Single and paired swaps in a nanobody against an AraC family regulator

The target was an AraC family transcriptional regulator from Sphingobacteriaceae, possibly a single domain of it.

Target sequence: MLKAAKILEEQMTQKFPGVNALATSVQVSPSKLKRDFKKEHGLTPLEYFRTRQIIYITGMLNGRQKTIKELAMMLGFKKISAFSVWYRKISGTDII

Starting nanobody, numbered sequentially along the chain: QVQLVESGGGMVQPGGSLRLSCAASGFTSSVIGMSWVRRAPGKGPEWVSTIRLEGGKKSYADSVKGRFTISRDNAKNTLYLQMNSLKPEDTALYYCTAYSRRSRSGPGTISLYWGQGTQVTVSS

Folding the sequences together gives this model.
Amino acid sequence: MLKAAKILEEQMTQKFPGVNALATSVQVSPSKLKRDFKKEHGLTPLEYFRTRQIIYITGMLNGRQKTIKELAMMLGFKKISAFSVWYRKISGTDII
Amino acid sequence: QVQLVESGGGMVQPGGSLRLSCAASGFTSSVIGMSWVRRAPGKGPEWVSTIRLEGGKKSYADSVKGRFTISRDNAKNTLYLQMNSLKPEDTALYYCTAYSRRSRSGPGTISLYWGQGTQVTVSS
Repeated sequence: MLKAAKILEEQMTQKFPGVNALATSVQVSPSKLKRDFKKEHGLTPLEYFRTRQIIYITGMLNGRQKTIKELAMMLGFKKISAFSVWYRKISGTDII
Repeated sequence: QVQLVESGGGMVQPGGSLRLSCAASGFTSSVIGMSWVRRAPGKGPEWVSTIRLEGGKKSYADSVKGRFTISRDNAKNTLYLQMNSLKPEDTALYYCTAYSRRSRSGPGTISLYWGQGTQVTVSS
């Protein structure tokens, strides 16, 4: 499961690749990936991916290295408001 | 409420060592892990290391593996990062973080708490 976690960390500025695609990349079934990944990391692949995304987004905003608009566009959101709602949902915190 | 306060930063020569501490308070049972994250000048945040509260499993970024050791005092809410063989590229503001699962917000929701950071400067 180290290889799966590395893939997620490398793709944290993109959308979640999906459990099926991730499982294919590391040559296991989706069920085996979910089970083994949670056993190793204590998190589902999606939760693990979210922790890395939240770290990145929060750090870039707090460091004033990217604007909300730049982060929204990087992650594929067409509207800043949609990004803000999504970020609040996954992190429990408003952007500002 | 969760509060995280880092300490132990400073200036050190290449090859030197420092130990960072993070005093935590206000933890709930939903907190599942703690991490160190660093931000070097002009760069984005970089995850450094994580320790799981349940079971104590540790993980490290490749860039620090073998040089840094994360640990936690079981009786205290104190997280540590022992940093050995420091390099100039380790210069950064180091943050203590904690994360919890938010069951009421649906699957995949994680709350992340941050300290204010402690500066580590490695220079000759």

Every structure and every effect on binding described here was predicted by computer rather than measured.

1. We began with p.Arg52Phe, in the binder's CDR2, which was predicted to bind worse than the starting design. The arginine had rested against target His41 and hydrogen-bonded to the backbone of target Glu40. Phenylalanine touched target His41, Gly42 and Leu43 but could not make that bond, and the backbone of binder Gly42 also lost its bond to target Gln65. This helix end may suit a polar side chain better than a ring. The starting design remained the baseline.

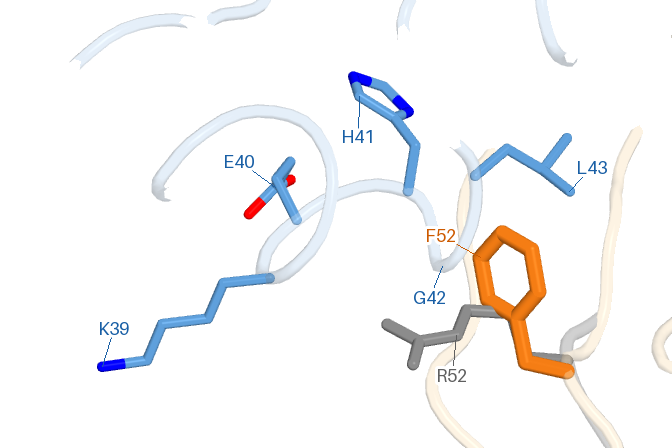
The swap p.Arg52Phe, with the old side chain in gray, the new one in orange and target Lys39 through Leu43 in blue. Dashes in these pictures mark polar contacts in a single prediction; the description keeps to bonds found in a majority of the models.

2. In CDR3, p.Tyr99Ser underperformed in silico. The tyrosine had leaned on target Leu43, and serine was probably too small to cover that hydrophobic side chain. This remained an inference, because the model could not place the variant reliably.

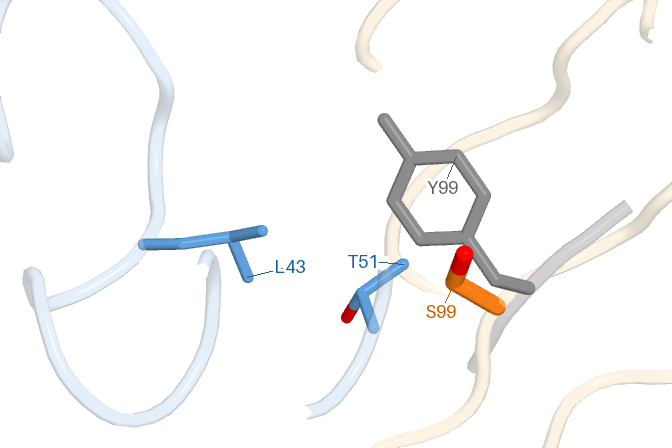
The swap p.Tyr99Ser beside target Leu43 and Thr51.

3. Further along CDR3, p.Ile110Tyr was predicted to impair binding severely. The isoleucine had nestled against target Glu47 and Thr51 while its backbone hydrogen-bonded to that of target Ile90. No dependable structure emerged for the variant, but a bulky ring could plausibly have pushed those backbones apart.

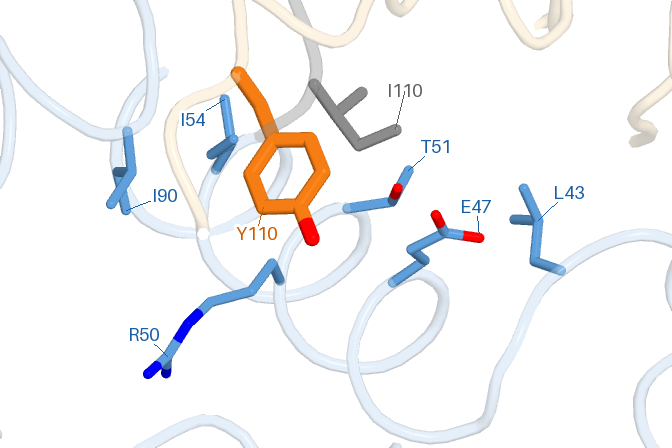
A view of p.Ile110Tyr among target Leu43, Glu47, Arg50, Thr51, Ile54 and Ile90.

4. With p.Ile32Tyr in CDR1, the nanobody was less likely to bind, by the model. Tyrosine kept the isoleucine's contact with target Leu43 and added a hydrogen bond to target Thr51. Elsewhere, however, binder Pro45 came away from target Ile55, and binder Gly42 and Arg52 lost their bonds to target Gln65 and Glu40, respectively. The larger residue may have shifted the whole binder, at a cost the new bond did not repay.

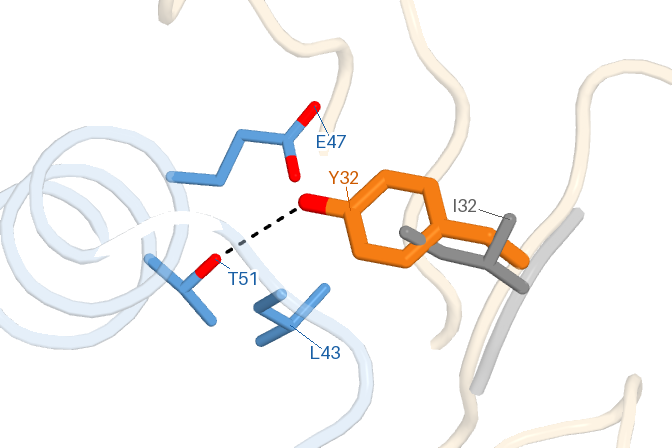
Target Leu43, Glu47 and Thr51 around p.Ile32Tyr.

5. The pair p.Arg52Phe + p.Gly106Glu, in CDR2 and CDR3, was predicted to be damaging. It removed the arginine that bonded to the backbone of target Glu40, and put a charge where glycine had made no lasting target contact. The variant's placement was too uncertain to interpret, although the phenylalanine swap had already underperformed alone.

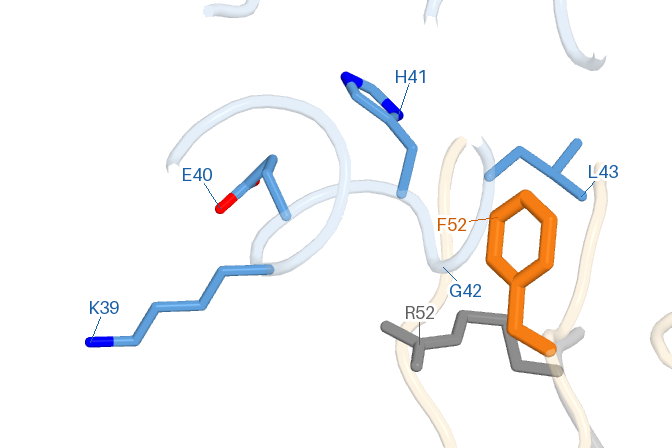
The p.Arg52Phe part of the pair, with target Lys39 through Leu43.

6. The CDR3 swap p.Ile110His was predicted to bind far worse. Again the model settled on no trustworthy arrangement. Histidine is smaller than tyrosine, so the trouble may have been shape and polarity as much as bulk: neither flat ring resembled the branched hydrocarbon that had fitted against target Glu47 and Thr51.

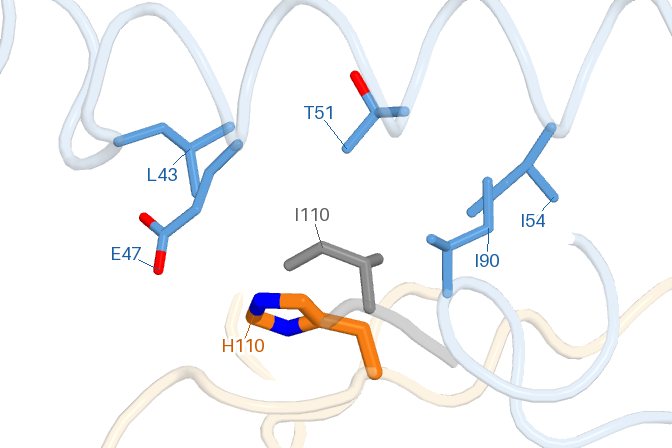
The p.Ile110His variant laid onto the earlier design's pose, with target Leu43, Glu47, Thr51, Ile54 and Ile90.

7. Nearby in CDR3, p.Leu112Val was predicted to improve binding, and it became the baseline. Leucine had touched target Ile54 and Ile55, whereas the shorter valine reached only Ile54. The bonds from binder Gly42 to target Gln65 and from binder Arg52 to target Glu40 also disappeared. These losses did not explain the gain, though they suggested that neither bond was indispensable.

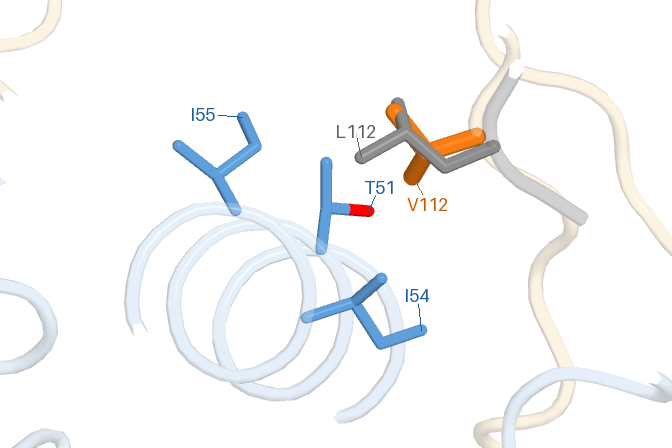
The swap p.Leu112Val next to target Thr51, Ile54 and Ile55.

8. In CDR2, p.Thr50Gln outperformed the baseline in silico and was carried forward with Val112. Threonine had only grazed target Arg52, while glutamine brushed target His41 and Tyr48 as well. In CDR3, binder Thr109 gained a contact with target Ile90. The longer polar side chain perhaps filled some spare room, but its own contacts were too faint to make that certain.

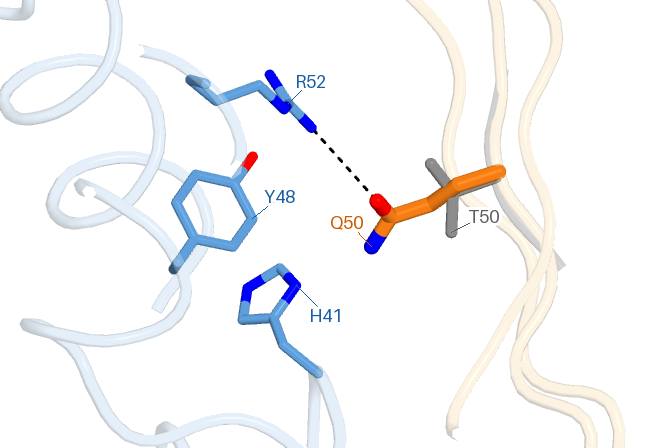
A view of p.Thr50Gln with target His41, Tyr48 and Arg52.

9. On this new baseline, p.Arg52Phe was predicted to impair binding. Here the arginine had bonded to the backbone of target Lys39. Phenylalanine preserved the contacts with target His41 and Gly42 but lacked that bond, and binder Tyr99 left target Leu43 while gaining a hydrogen bond to target Arg52. Carbonyl groups are often exposed at the end of a helix, which may be why a donor was favored at this spot.

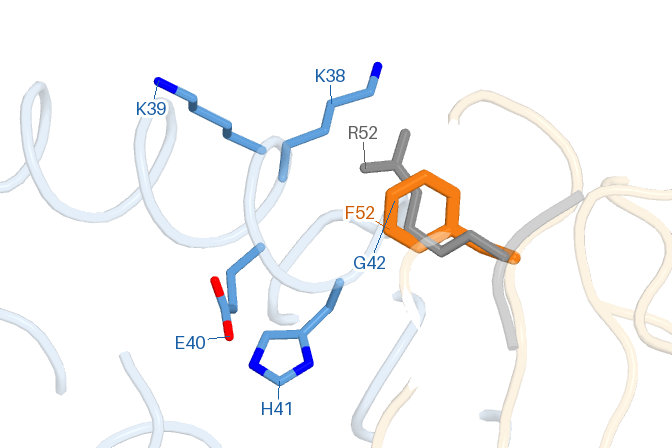
Target Lys38 through Gly42 around p.Arg52Phe.

10. The CDR3 swap p.Ile110Trp underperformed in silico by a wide margin. The isoleucine had still been seated on target Glu47 and Thr51, its backbone paired with target Ile90, and the variant yielded no reliable complex. Tyrosine, histidine and tryptophan had now all fared badly, suggesting a snug site unable to accommodate a ring.

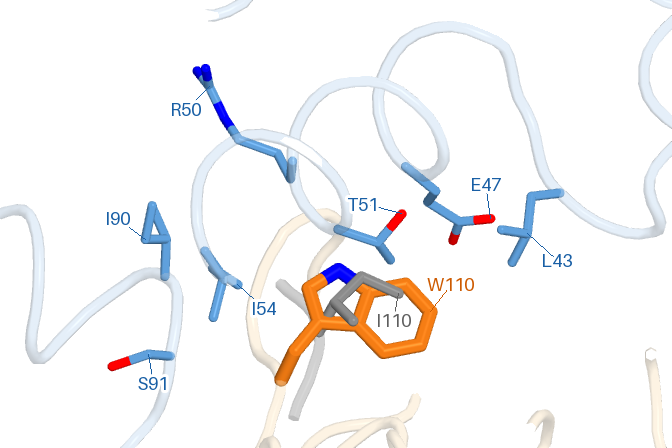
The swap p.Ile110Trp amid target Leu43, Glu47, Arg50, Thr51, Ile54, Ile90 and Ser91.

11. This round brought p.Arg101Tyr in CDR3, which was predicted to bind worse. Although close to the like charge of target Lys38, the arginine had formed a salt bridge with target Glu47 and bonded to the backbone of target Gly42. Tyrosine lay against target Leu43 and Glu47 and hydrogen-bonded to the latter, but brought no positive charge. Binder Tyr99 lost target Leu43, and binder Arg102 lost its bonds to the backbone of target Lys89 and Ile90. New framework bonds to target Gly59 and Gln65 apparently did not compensate.

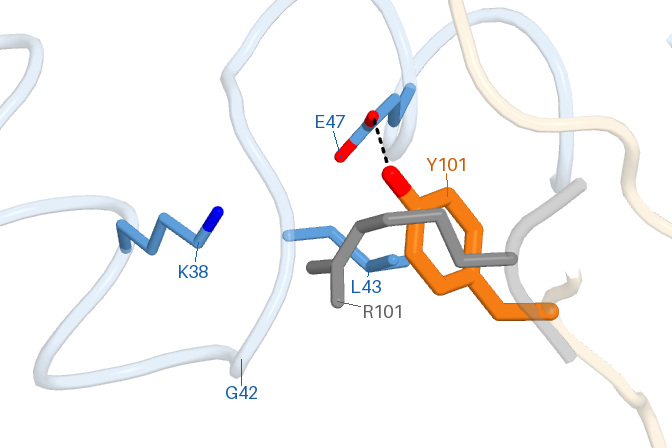
A view of p.Arg101Tyr with target Lys38, Gly42, Leu43 and Glu47.

12. Applied to the current baseline, p.Arg52Phe + p.Gly106Glu made the nanobody less likely to bind, by the model. Phenylalanine gave up the bond to target Lys39 and added a contact with target Leu43, while the glutamate found no steady partner. Binder Tyr99 moved from target Leu43 to Ile55, binder Arg102 exchanged its bond to target Ile90 for contact with Gly92, and binder Arg39 bonded to target Gly59. Losing the arginine could have been enough to explain the result; the glutamate's share was unknown.

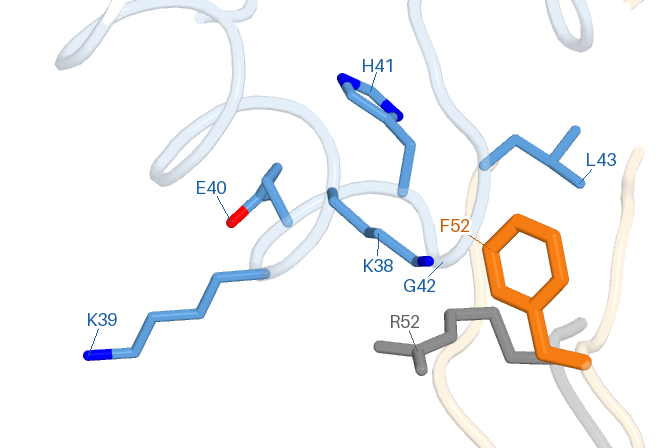
The p.Arg52Phe part of the pair, beside target Lys38 through Leu43.

13. The CDR1 swap p.Ile32Leu was predicted to be tolerated, with about the same binding. Leucine only skimmed target Gly42 and Leu43, where isoleucine had sat firmly against Leu43. Since tyrosine had underperformed here, modest size seemed to matter more than close packing. The baseline kept Ile32.

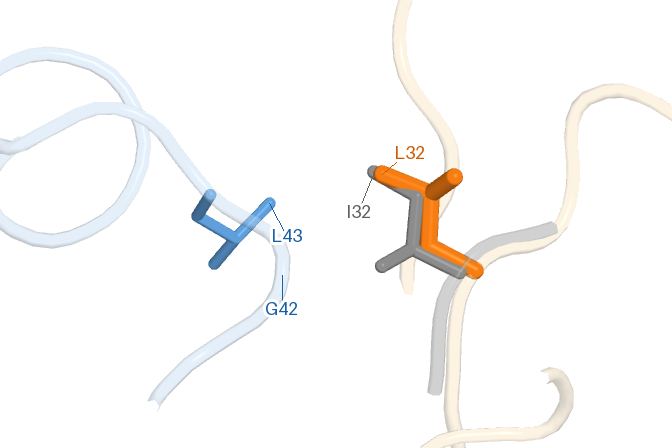
Target Gly42 and Leu43 next to p.Ile32Leu.

14. Together in CDR3, p.Arg101Gln + p.Ser111Glu were predicted to be damaging. Glutamine hydrogen-bonded to target Glu47, without the salt bridge or the bond to target Gly42. The serine had bonded to the backbone of target Ser91, whereas glutamate merely brushed target Ser91 and Thr93. Binder Tyr99 and Arg102 lost the same contacts as in round 11, although binder Lys43 and Thr109 gained bonds to target Gln65 and Lys89, respectively. The result fitted a preference for positive charge facing Glu47, but neither swap could be blamed alone.

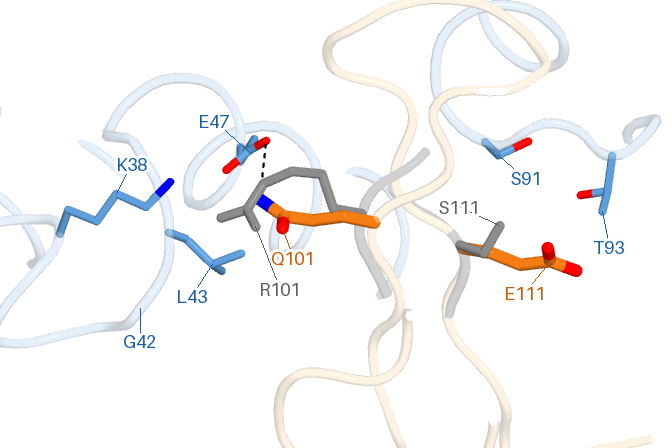
The pair p.Arg101Gln + p.Ser111Glu with target Lys38, Gly42, Leu43, Glu47, Ser91 and Thr93.

15. With p.Tyr99Phe in CDR3, predicted binding was essentially unchanged. Phenylalanine lay against target Leu43 and Thr51, just as tyrosine did in this baseline. Taken with the earlier serine variant, this implied that the ring did the work and the hydroxyl added little. Tyr99 stayed.

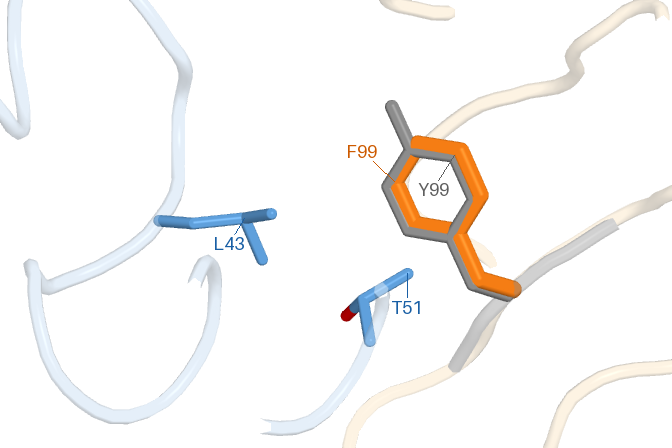
A view of p.Tyr99Phe with target Leu43 and Thr51.

16. The CDR3 pair p.Arg104Ser + p.Thr109Ala was predicted to be advantageous, and both swaps were kept. Neither arginine nor serine at binder position 104 held a steady target contact. Threonine had rested on target Ile90, while alanine made only glancing contact with target Lys89 and Ile90. The contacts did not account for the gain, and neither swap was tested alone.

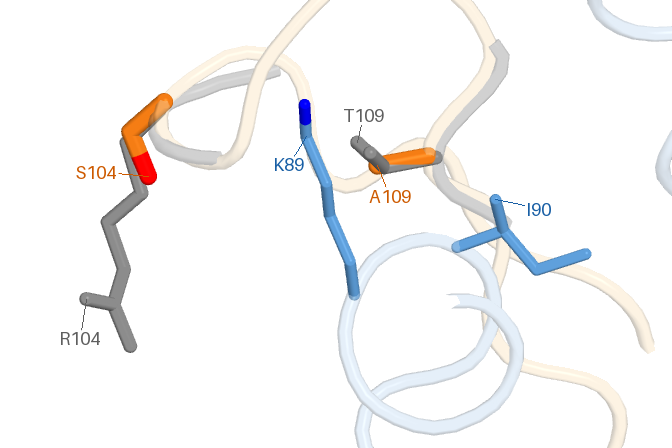
The pair p.Arg104Ser + p.Thr109Ala, shown with target Lys89 and Ile90.

The best design carried p.Thr50Gln + p.Arg104Ser + p.Thr109Ala + p.Leu112Val. It was predicted to bind far better than the starting nanobody, with moderate confidence in the modelled interface.

Final sequence: QVQLVESGGGMVQPGGSLRLSCAASGFTSSVIGMSWVRRAPGKGPEWVSQIRLEGGKKSYADSVKGRFTISRDNAKNTLYLQMNSLKPEDTALYYCTAYSRRSSSGPGAISVYWGQGTQVTVSS

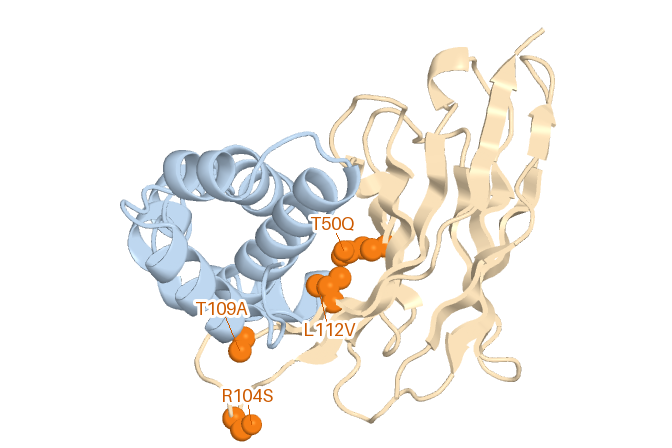
The whole final complex, with the target in pale blue, the binder in pale orange and the side chains that differ from the start as orange spheres.

So what did this target want? The predictions favored a hydrophobic center built around binder Ile110, its branched side chain against target Glu47, Thr51 and Ile54 and its backbone paired with target Ile90. Target Leu43 was well served by an aromatic ring at binder position 99 and isoleucine or leucine at 32. Valine was preferred to leucine at 112, and glutamine to threonine at 50, while the small Ser104 and Ala109 were favored as a pair. The binder's framework residues Val37, Arg39, Pro45, Trp47 and Trp114 lined the target from Arg52 to Gly63, though none was varied.

Around that center, the predictions favored arginines that reached the target's backbone: binder Arg52 near target Lys39, and binder Arg101 at target Gly42, with its salt bridge to Glu47. Binder Arg102 bonded similarly to target Lys89 and Ile90, and binder Lys57 and Asp62 formed salt bridges with target Glu40 and Lys6, but these positions went untested.

The swaps to avoid, by the model, were rings at binder position 110 above all, then aromatic residues at 32, 52 or 101, serine at 99, and glutamine at 101 combined with glutamate at 111. Extra contacts alone were a poor guide, since several variants gained them and were still predicted to bind worse.